The starting design is an 84-residue helical minibinder that lies across the β-strands of its target, S-ribosylhomocysteine lyase from Borreliella afzelii.

Target sequence: MKKITSFTIDHTKLNPGIYVSRKDTFENVIFTTIDIRIKAPNIEPIIENAAIHTIEHIGATLLRNNEVWAEKIVYFGPMGCRTGFYLIIFGNYESKDLIDLISWLFSEIVNFSEPIPGASHKECGNYKEHNLDMAKYESSKYLQILNNIKEENLKYP

Starting design: HSDAEELADLRRLARRFRKLFAKILANIVEGRDDISGELPDDEAAAVARRARDNINERAFRRLLRAAFGDRGASIVINAIFRGQ

Modelled complex:
């Protein structure tokens, strides 16, 4: 009998937070896919594309240089709905295990003052805009949720 | 346990891994929820290629080497991005 992946998440009740979206096993390797939900879908305004792009570039650089986690970080990328990001990690984790990592990540974005990594026209065939101010704004709002995190921010409704 | 048999086993394992990894990526990158189907090989590779900039290849290669050895890691990487 094939295992049916259930994703029946009621997005109308989804709070910003950190969630385990899925776990996948291949041989003895486990991948944990994390939903970094920055905005409540269908309730809050989505994140601007330029801010998404800035968080994507800064976040990838920060995660891949994190001395504890970099060797476990498989994937970091935006959601199509622009309310958050997905993170794939080698290993078997629960959402509460990632609070410190995600809080660190967005705190670093809030305090970022260097040129945005990989943002030159020569590095992108279809030039994409960046907006560091909006990236910081969205990150700071999300940090307020993370600083007062509750069960409703860690488990899908 | 011949070299040819080991290589064939690695290629079968790499194809199974590609299909799983492509399903994960199709779900998170493109919002596709393919519950019971398999992606065609060329579509699976195309999904992975579209997500390539978001994949931390250094960490990914290191894990694959630890799990499958240097030859196995190379075969798995080719299966993921080239549909082989």
């Amino acid at each position: 009998m094939k295992k049916i992946t259930s994703f029946t998440i009621d997005h109308t009740k989804l709070n910003p937070g950190i969630y385990v979206s899925r776990k996948d096993t291949f041989e003895n390797v486990i991948f944990t896919t994390i939903d970094i939900r920055i905005k409540a879908p269908n309730i809050e305004p989505i994140i601007e594309n330029a801010a998404i792009h800035t968080i994507e570039h800064i976040g990838a650089t920060l995660l891949r240089n994190n001395e504890v986690w970099a060797e476990k970080i498989v994937y970091f990328g935006p959601m199509g709905c622009r309310t958050g990001f997905y993170l794939i990690i080698f290993g078997n984790y629960e959402s509460k295990d990632l609070i410190d990592l995600i809080s660190w990540l967005f705190s670093e974005i809030v305090n970022f003052s260097e040129p945005i990594p990989g943002a030159s026209h020569k590095e992108c065939g279809n030039y994409k805009e960046h907006n560091l101010d909006m990236a910081k704004y969205e990150s700071s709002k999300y940090l307020q949720i993370l600083n007062n995190i509750k069960e409703e921010n860690l488990k899908y409704p | 346990h011949s070299d040819a048999e080991e290589l064939a086993d690695l290629r079968r394992l790499a194809r199974r891994f590609r299909k799983l990894f492509a399903k994960i990526l199709a779900n998170i990158v493109e919002g596709r929820d393919d519950i019971s189907g398999e992606l065609p090989d060329d579509e699976a590779a195309a999904v992975a290629r579209r997500a390539r900039d978001n994949i931390n290849e250094r960490a990914f290669r290191r894990l694959l080497r630890a799990a499958f050895g240097d030859r196995g890691a190379s075969i798995v990487i080719n299966a993921i991005f080239r549909g082989q």

The binder's first helix covers target F26, F31 and Y75. The end of its second helix and the following loop form backbone hydrogen bonds with target V74 and F76, and its third helix meets target E71 and F90. All structures and binding effects described here are computed, not measured. Each mutant is made from the working design, the best variant up to that point, and substituted positions always belong to the binder.

## Mutant 1

D33->N + N56->S + F60->L alters contacts with target F7, the A70–V74 stretch and V74, respectively. Compared with the start, it is predicted to enhance affinity slightly, and it becomes the working design. S56 keeps the backbone bond to target V74 but loses those to A70 and I73, while N33 and L60 keep their partners. These contacts do not explain the gain.

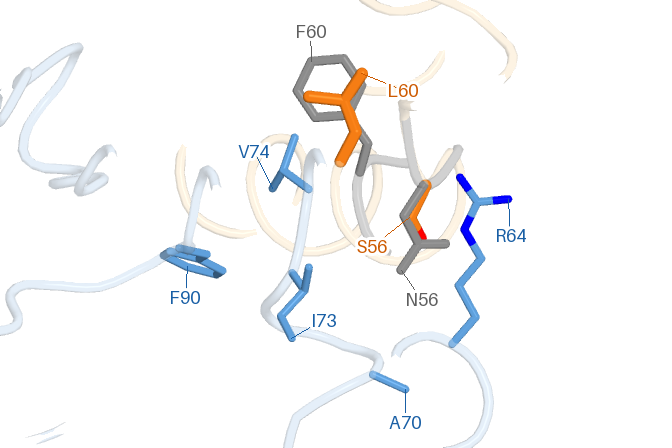
N56->S + F60->L near target R64, I73 and V74, with old side chains gray, new ones orange and target residues blue. The close-ups each come from a single predicted structure, whose polar contacts are dashed; only those that persist from model to model count as bonds in the text.

## Mutant 2

I24->T + A59->G shrinks residues resting on target D24 and F31, and on E71–V74. The pair is predicted to benefit binding and is carried forward. T24 hydrogen-bonds to target D24, while G59 only grazes the surface. A polar partner for the carboxylate or extra clearance beneath the third helix could be responsible.

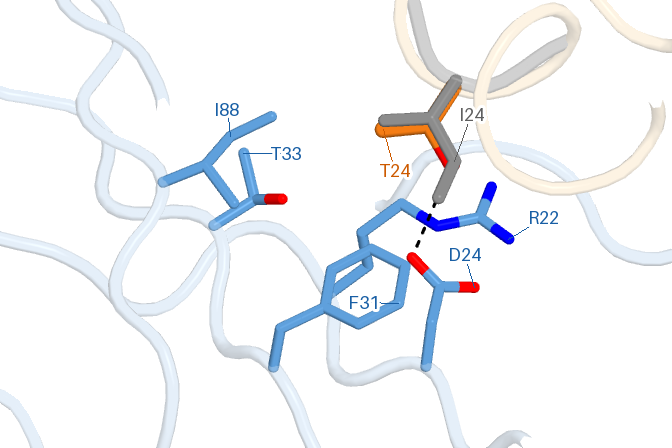
I24->T near target R22, D24 and F31.

## Mutant 3

D34->I + R62->I + L63->W replaces a neighbor of target K3, a salt bridge to E71 and a leucine against V29, F31 and F90. The modelled binder holds on far more loosely than the working design. The bridge disappears, I34 scarcely reaches the target, and W63 occupies the leucine's patch. Binder F17 and L20 lose target F31, suggesting crowding by the indole.

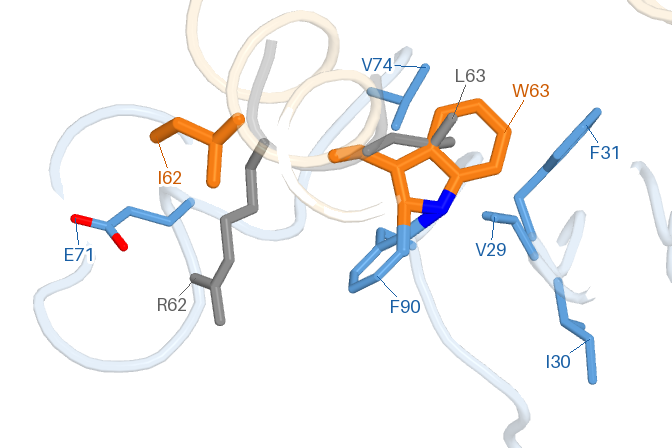
R62->I + L63->W near target V29, F31, E71 and F90.

## Mutant 4

I35->K + I55->V changes two loop residues, the first without a steady partner, the second bonded through its backbone to target R64. The predicted grip is looser than before. V55 keeps that bond and K35 finds no stable contact, so the cause is unclear.

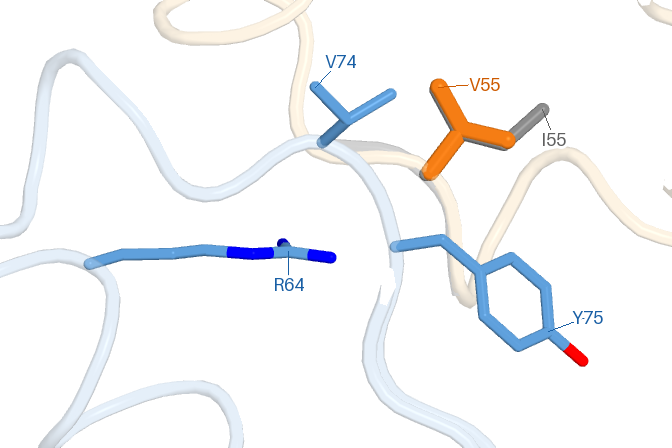
I55->V near target R64, V74 and Y75.

## Mutant 5

K23->L + T24->I + N54->Q affects a contact with target M1 and hydrogen bonds to D24, E56 and F76. Binding is expected to be neither stronger nor weaker, and the working design stands. L23 loses contact, I24 trades its hydrogen bond for packing, and Q54 still bonds to target E56 and F76. The threonine hydroxyl therefore appears dispensable.

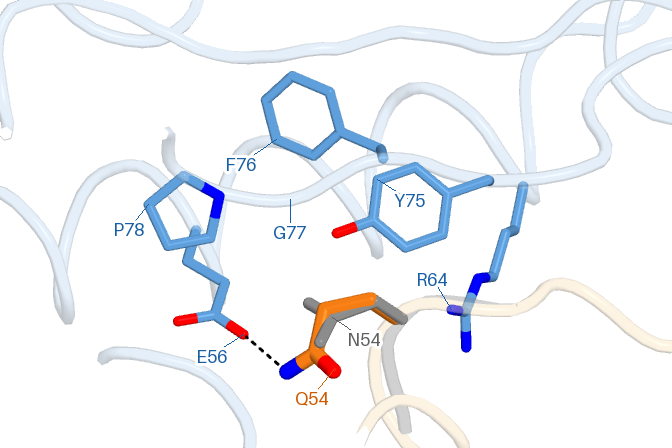
N54->Q near target E56, Y75 and F76.

## Mutant 6

G31->W + G59->H puts rings on glycines that skim target F7 and A70–V74. Relative to the working design, it is predicted to reduce affinity greatly. No reliable bound arrangement emerges. One or both sites may lack room for a ring.

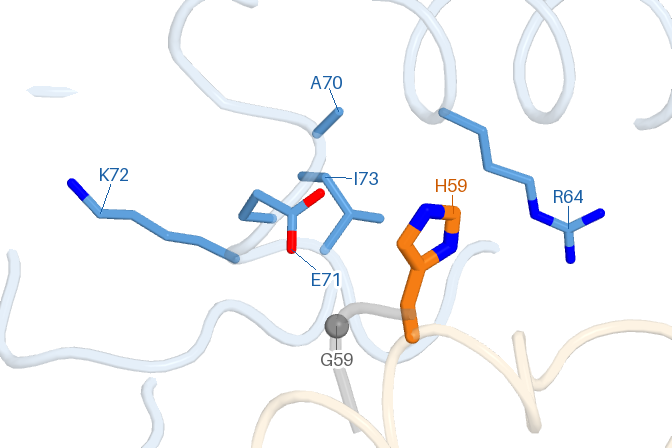
G59->H near target A70, E71, K72 and I73.

## Mutant 7

F17->L + T24->W + A51->E changes residues that meet target F26 and F31, bond to D24 and brush Y75, respectively. The combination is predicted to be highly detrimental to binding. L17 loses target F31, W24 lies against D24, T25 and F31, and E51 bonds to Y75. Binder L13 and R16 leave target F26, so the tryptophan may be displacing the first helix.

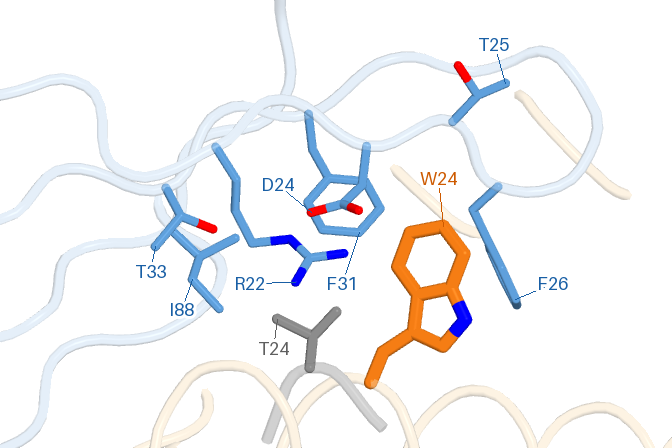
T24->W near target D24, T25 and F31.

## Mutant 8

L13->H + N33->L replaces residues touching target F26 and E27, and K3 and F7. The binder is computed to hold on about as tightly as the working design, which is retained. H13 makes only glancing contact and L33 keeps target F7, suggesting that these peripheral positions are tolerant.

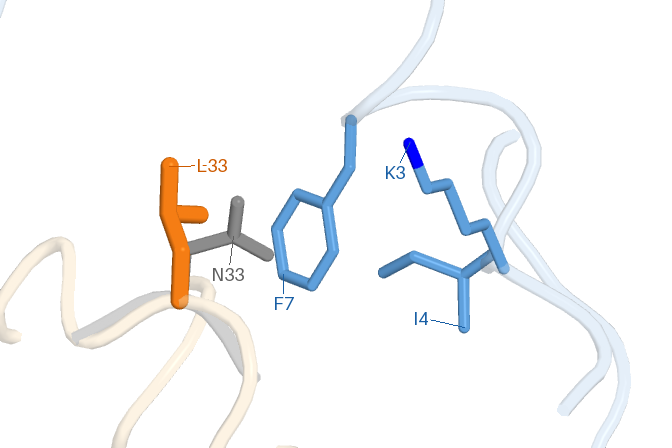
N33->L near target K3, I4 and F7.

## Mutant 9

F21->L + N54->L removes a ring against target F31 and V74 and an amide bonded to E56 and F76. The modelled grip is probably looser. L21 has no steady contact, and L54 keeps the backbone pairing with target F76 but cannot form side-chain hydrogen bonds. Either loss could matter.

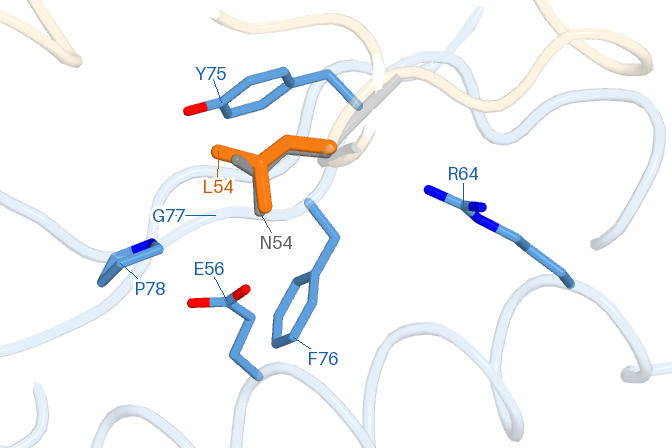
N54->L near target E56, R64 and F76.

## Mutant 10

G31->V + I35->M alters a glycine grazing target F7 and an isoleucine with no steady partner. There is reason to expect weaker binding. Neither new residue settles on the target, so the effect may be indirect, perhaps through the shape of the binder's loop.

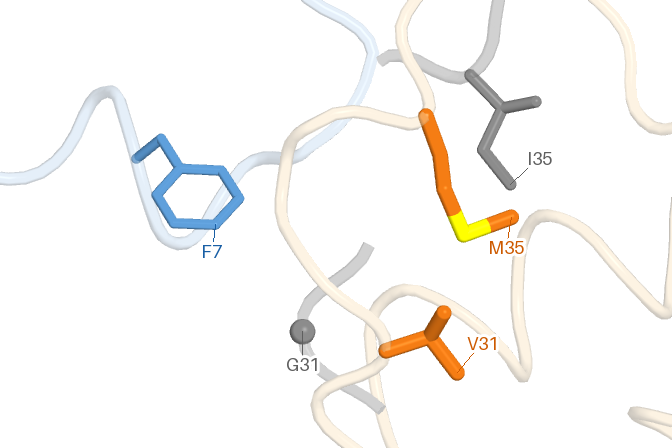
G31->V + I35->M shown with target F7.

## Mutant 11

F17->W + G59->W enlarges the ring on target F26 and F31 and the glycine beside A70–V74. Against the working design, affinity is predicted to fall sharply, and the binder cannot be placed with confidence. As in mutant 6, bulk at position 59 is a plausible cause, though neither mutant isolates it.

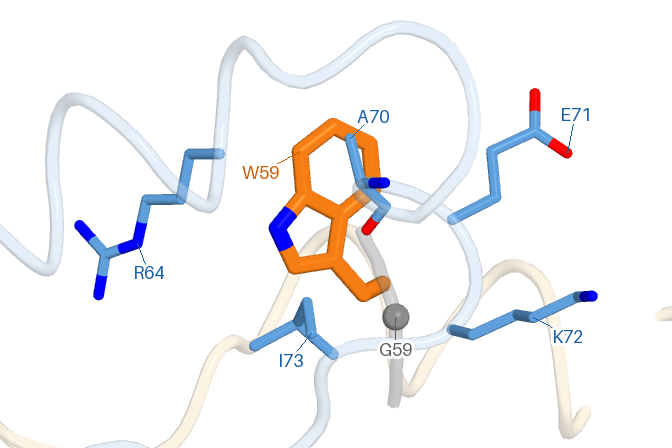
G59->W near target A70, E71, K72 and I73.

## Mutant 12

R16->M + I28->L replaces a salt bridge to target E27 and a side chain on Y75, Y86 and I88. In this binder, the pair is predicted to harm binding. M16 keeps target F26 without the bridge, and L28 exchanges target Y75 for T33. Lost charge pairing or altered branching may account for the decline.

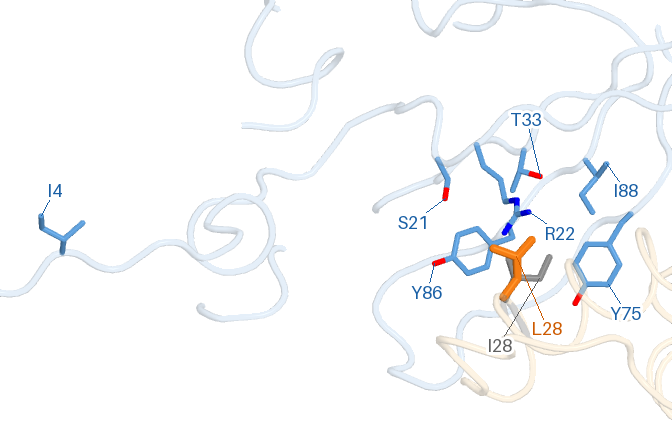
I28->L near target T33, Y75, Y86 and I88.

## Mutant 13

F17->Y + L63->F enlarges two residues sharing the patch formed by target F26, V29, F31 and F90. The binder is predicted to hold on much more loosely. Both new rings keep the old partners and F63 also reaches target I30, but binder L13 and L20 lose contacts. The patch may be overfilled.

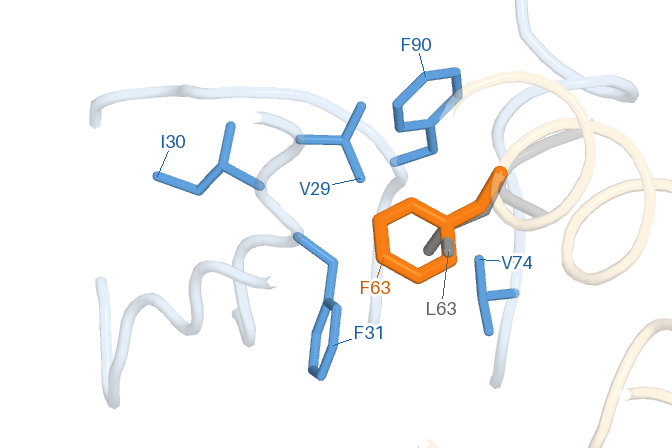
L63->F near target V29, I30, F31 and F90.

## Mutant 14

I28->W + R62->N changes the packing on target Y75, Y86 and I88 and the salt bridge to E71. The computed grip is probably looser than before. W28 keeps target Y86 but turns toward T5, I9, S21 and R22, while N62 bonds to the backbone of target E71. These contacts may not repay those surrendered.

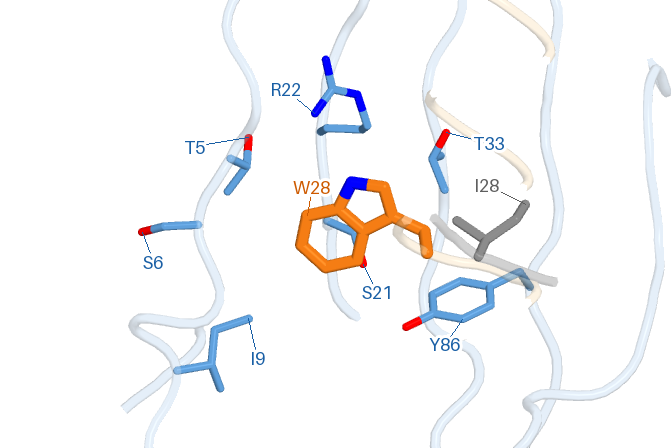
I28->W near target T5, I9, R22 and Y86.

## Mutant 15

N27->E + A51->H replaces residues that rest on target I4 and brush Y75. Binding is expected to be stronger, and this mutant becomes the working design. Binder E27 forms a salt bridge with target R22, and H51 both lies against target Y75 and hydrogen-bonds to it. Either complementary pairing could supply the gain.

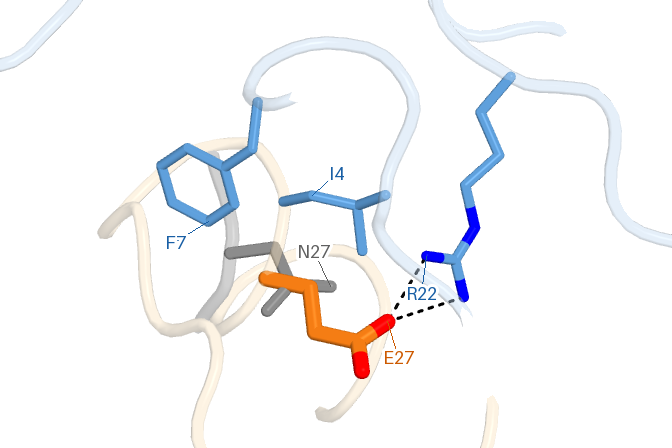
N27->E near target I4, F7 and R22.

## Mutant 16

E27->Q + A48->L + N54->H alters the bridge to target R22, a position without steady contact, and bonds to E56 and F76. It is predicted to preserve affinity and is not carried forward. Q27 hydrogen-bonds to target R22, L48 finds no partner, and H54 still bonds to target E56 and F76. The new polar groups seem to be adequate replacements.

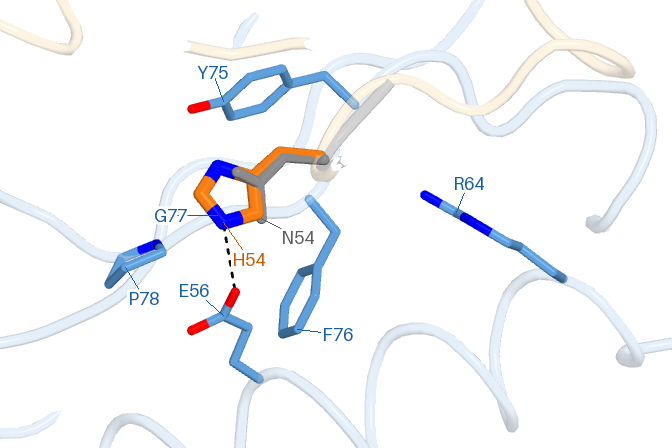
N54->H near target E56, F76 and P78.

## Mutant 17

N33->E + S56->N changes a residue now lacking steady contact and a serine bonded to target I73 and V74. The pair is predicted to be neutral for binding, leaving the working design unchanged. E33 touches target F7 and N56 adds a bond to A70, gains possibly offset by binder R62 losing its bridge to target E71.

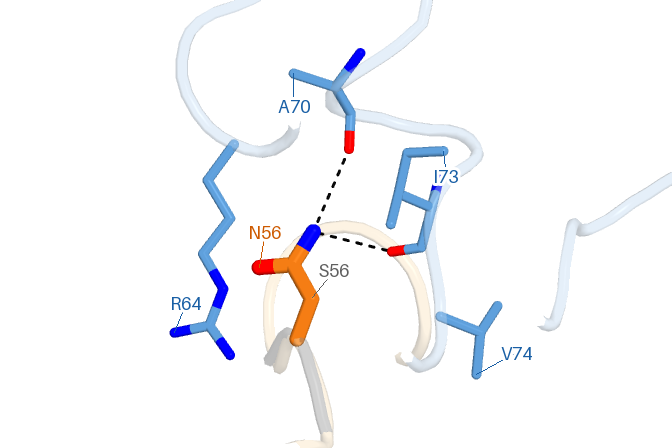
S56->N near target A70, I73 and V74.

## Mutant 18

T24->V + N54->S + S56->N replaces hydrogen-bond partners of target D24, E56, I73, V74 and F76. The predicted grip is no tighter or looser, and the working design stays. V24 packs without bonding, S54 loses target E56, and N56 gains target A70. Backbone bonds to target V74 and F76 persist and may matter more than these side chains.

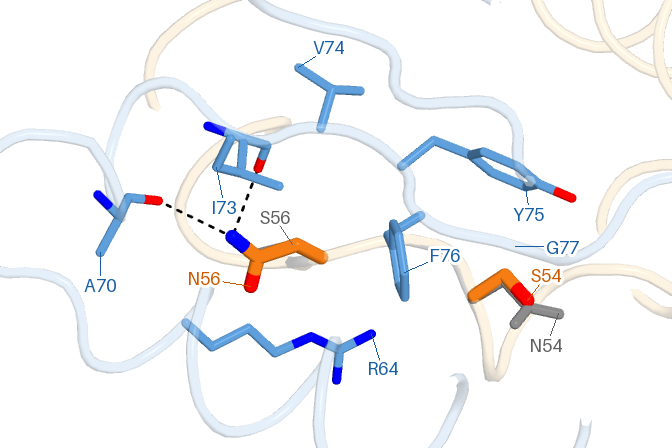
N54->S + S56->N near target A70, V74, Y75 and F76.

## The final design and what the target favors

The best design overall is mutant 15, predicted to bind far better than the start. It carries I24->T + N27->E + D33->N + A51->H + N56->S + A59->G + F60->L.

Final design: HSDAEELADLRRLARRFRKLFAKTLAEIVEGRNDISGELPDDEAAAVARRHRDNISERGLRRLLRAAFGDRGASIVINAIFRGQ

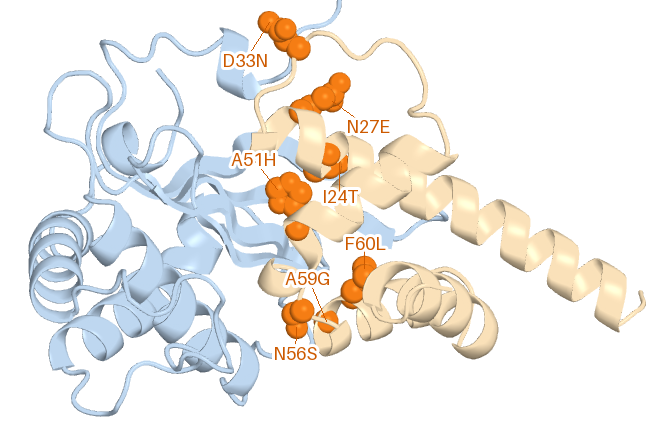
The final complex, with the target pale blue, the binder pale orange and side chains that differ from the start as orange spheres.

Because substitutions always come in groups, preferences at single positions remain inferences. The predictions favor a closely fitted hydrophobic face: binder F17, L20, F21, L60 and L63 over target F26, F31, V74 and F90, and binder L25, I28 and V29 around target Y75 and Y86. Binder positions 54 and 56 pair with the target's backbone and accept more than one polar side chain.

Around this core, the predictions favor arginines at binder positions 16 and 62 facing target E27 and E71, glutamate or glutamine at 27 facing target R22, and histidine at 51 against target Y75. Position 24 suits a β-branched residue, and 59 a very small one. They disfavor larger aromatic residues at 17, 24, 59 and 63, probably also at 28, and changes to binder G31 and I35, even though those loop residues hardly contact the target.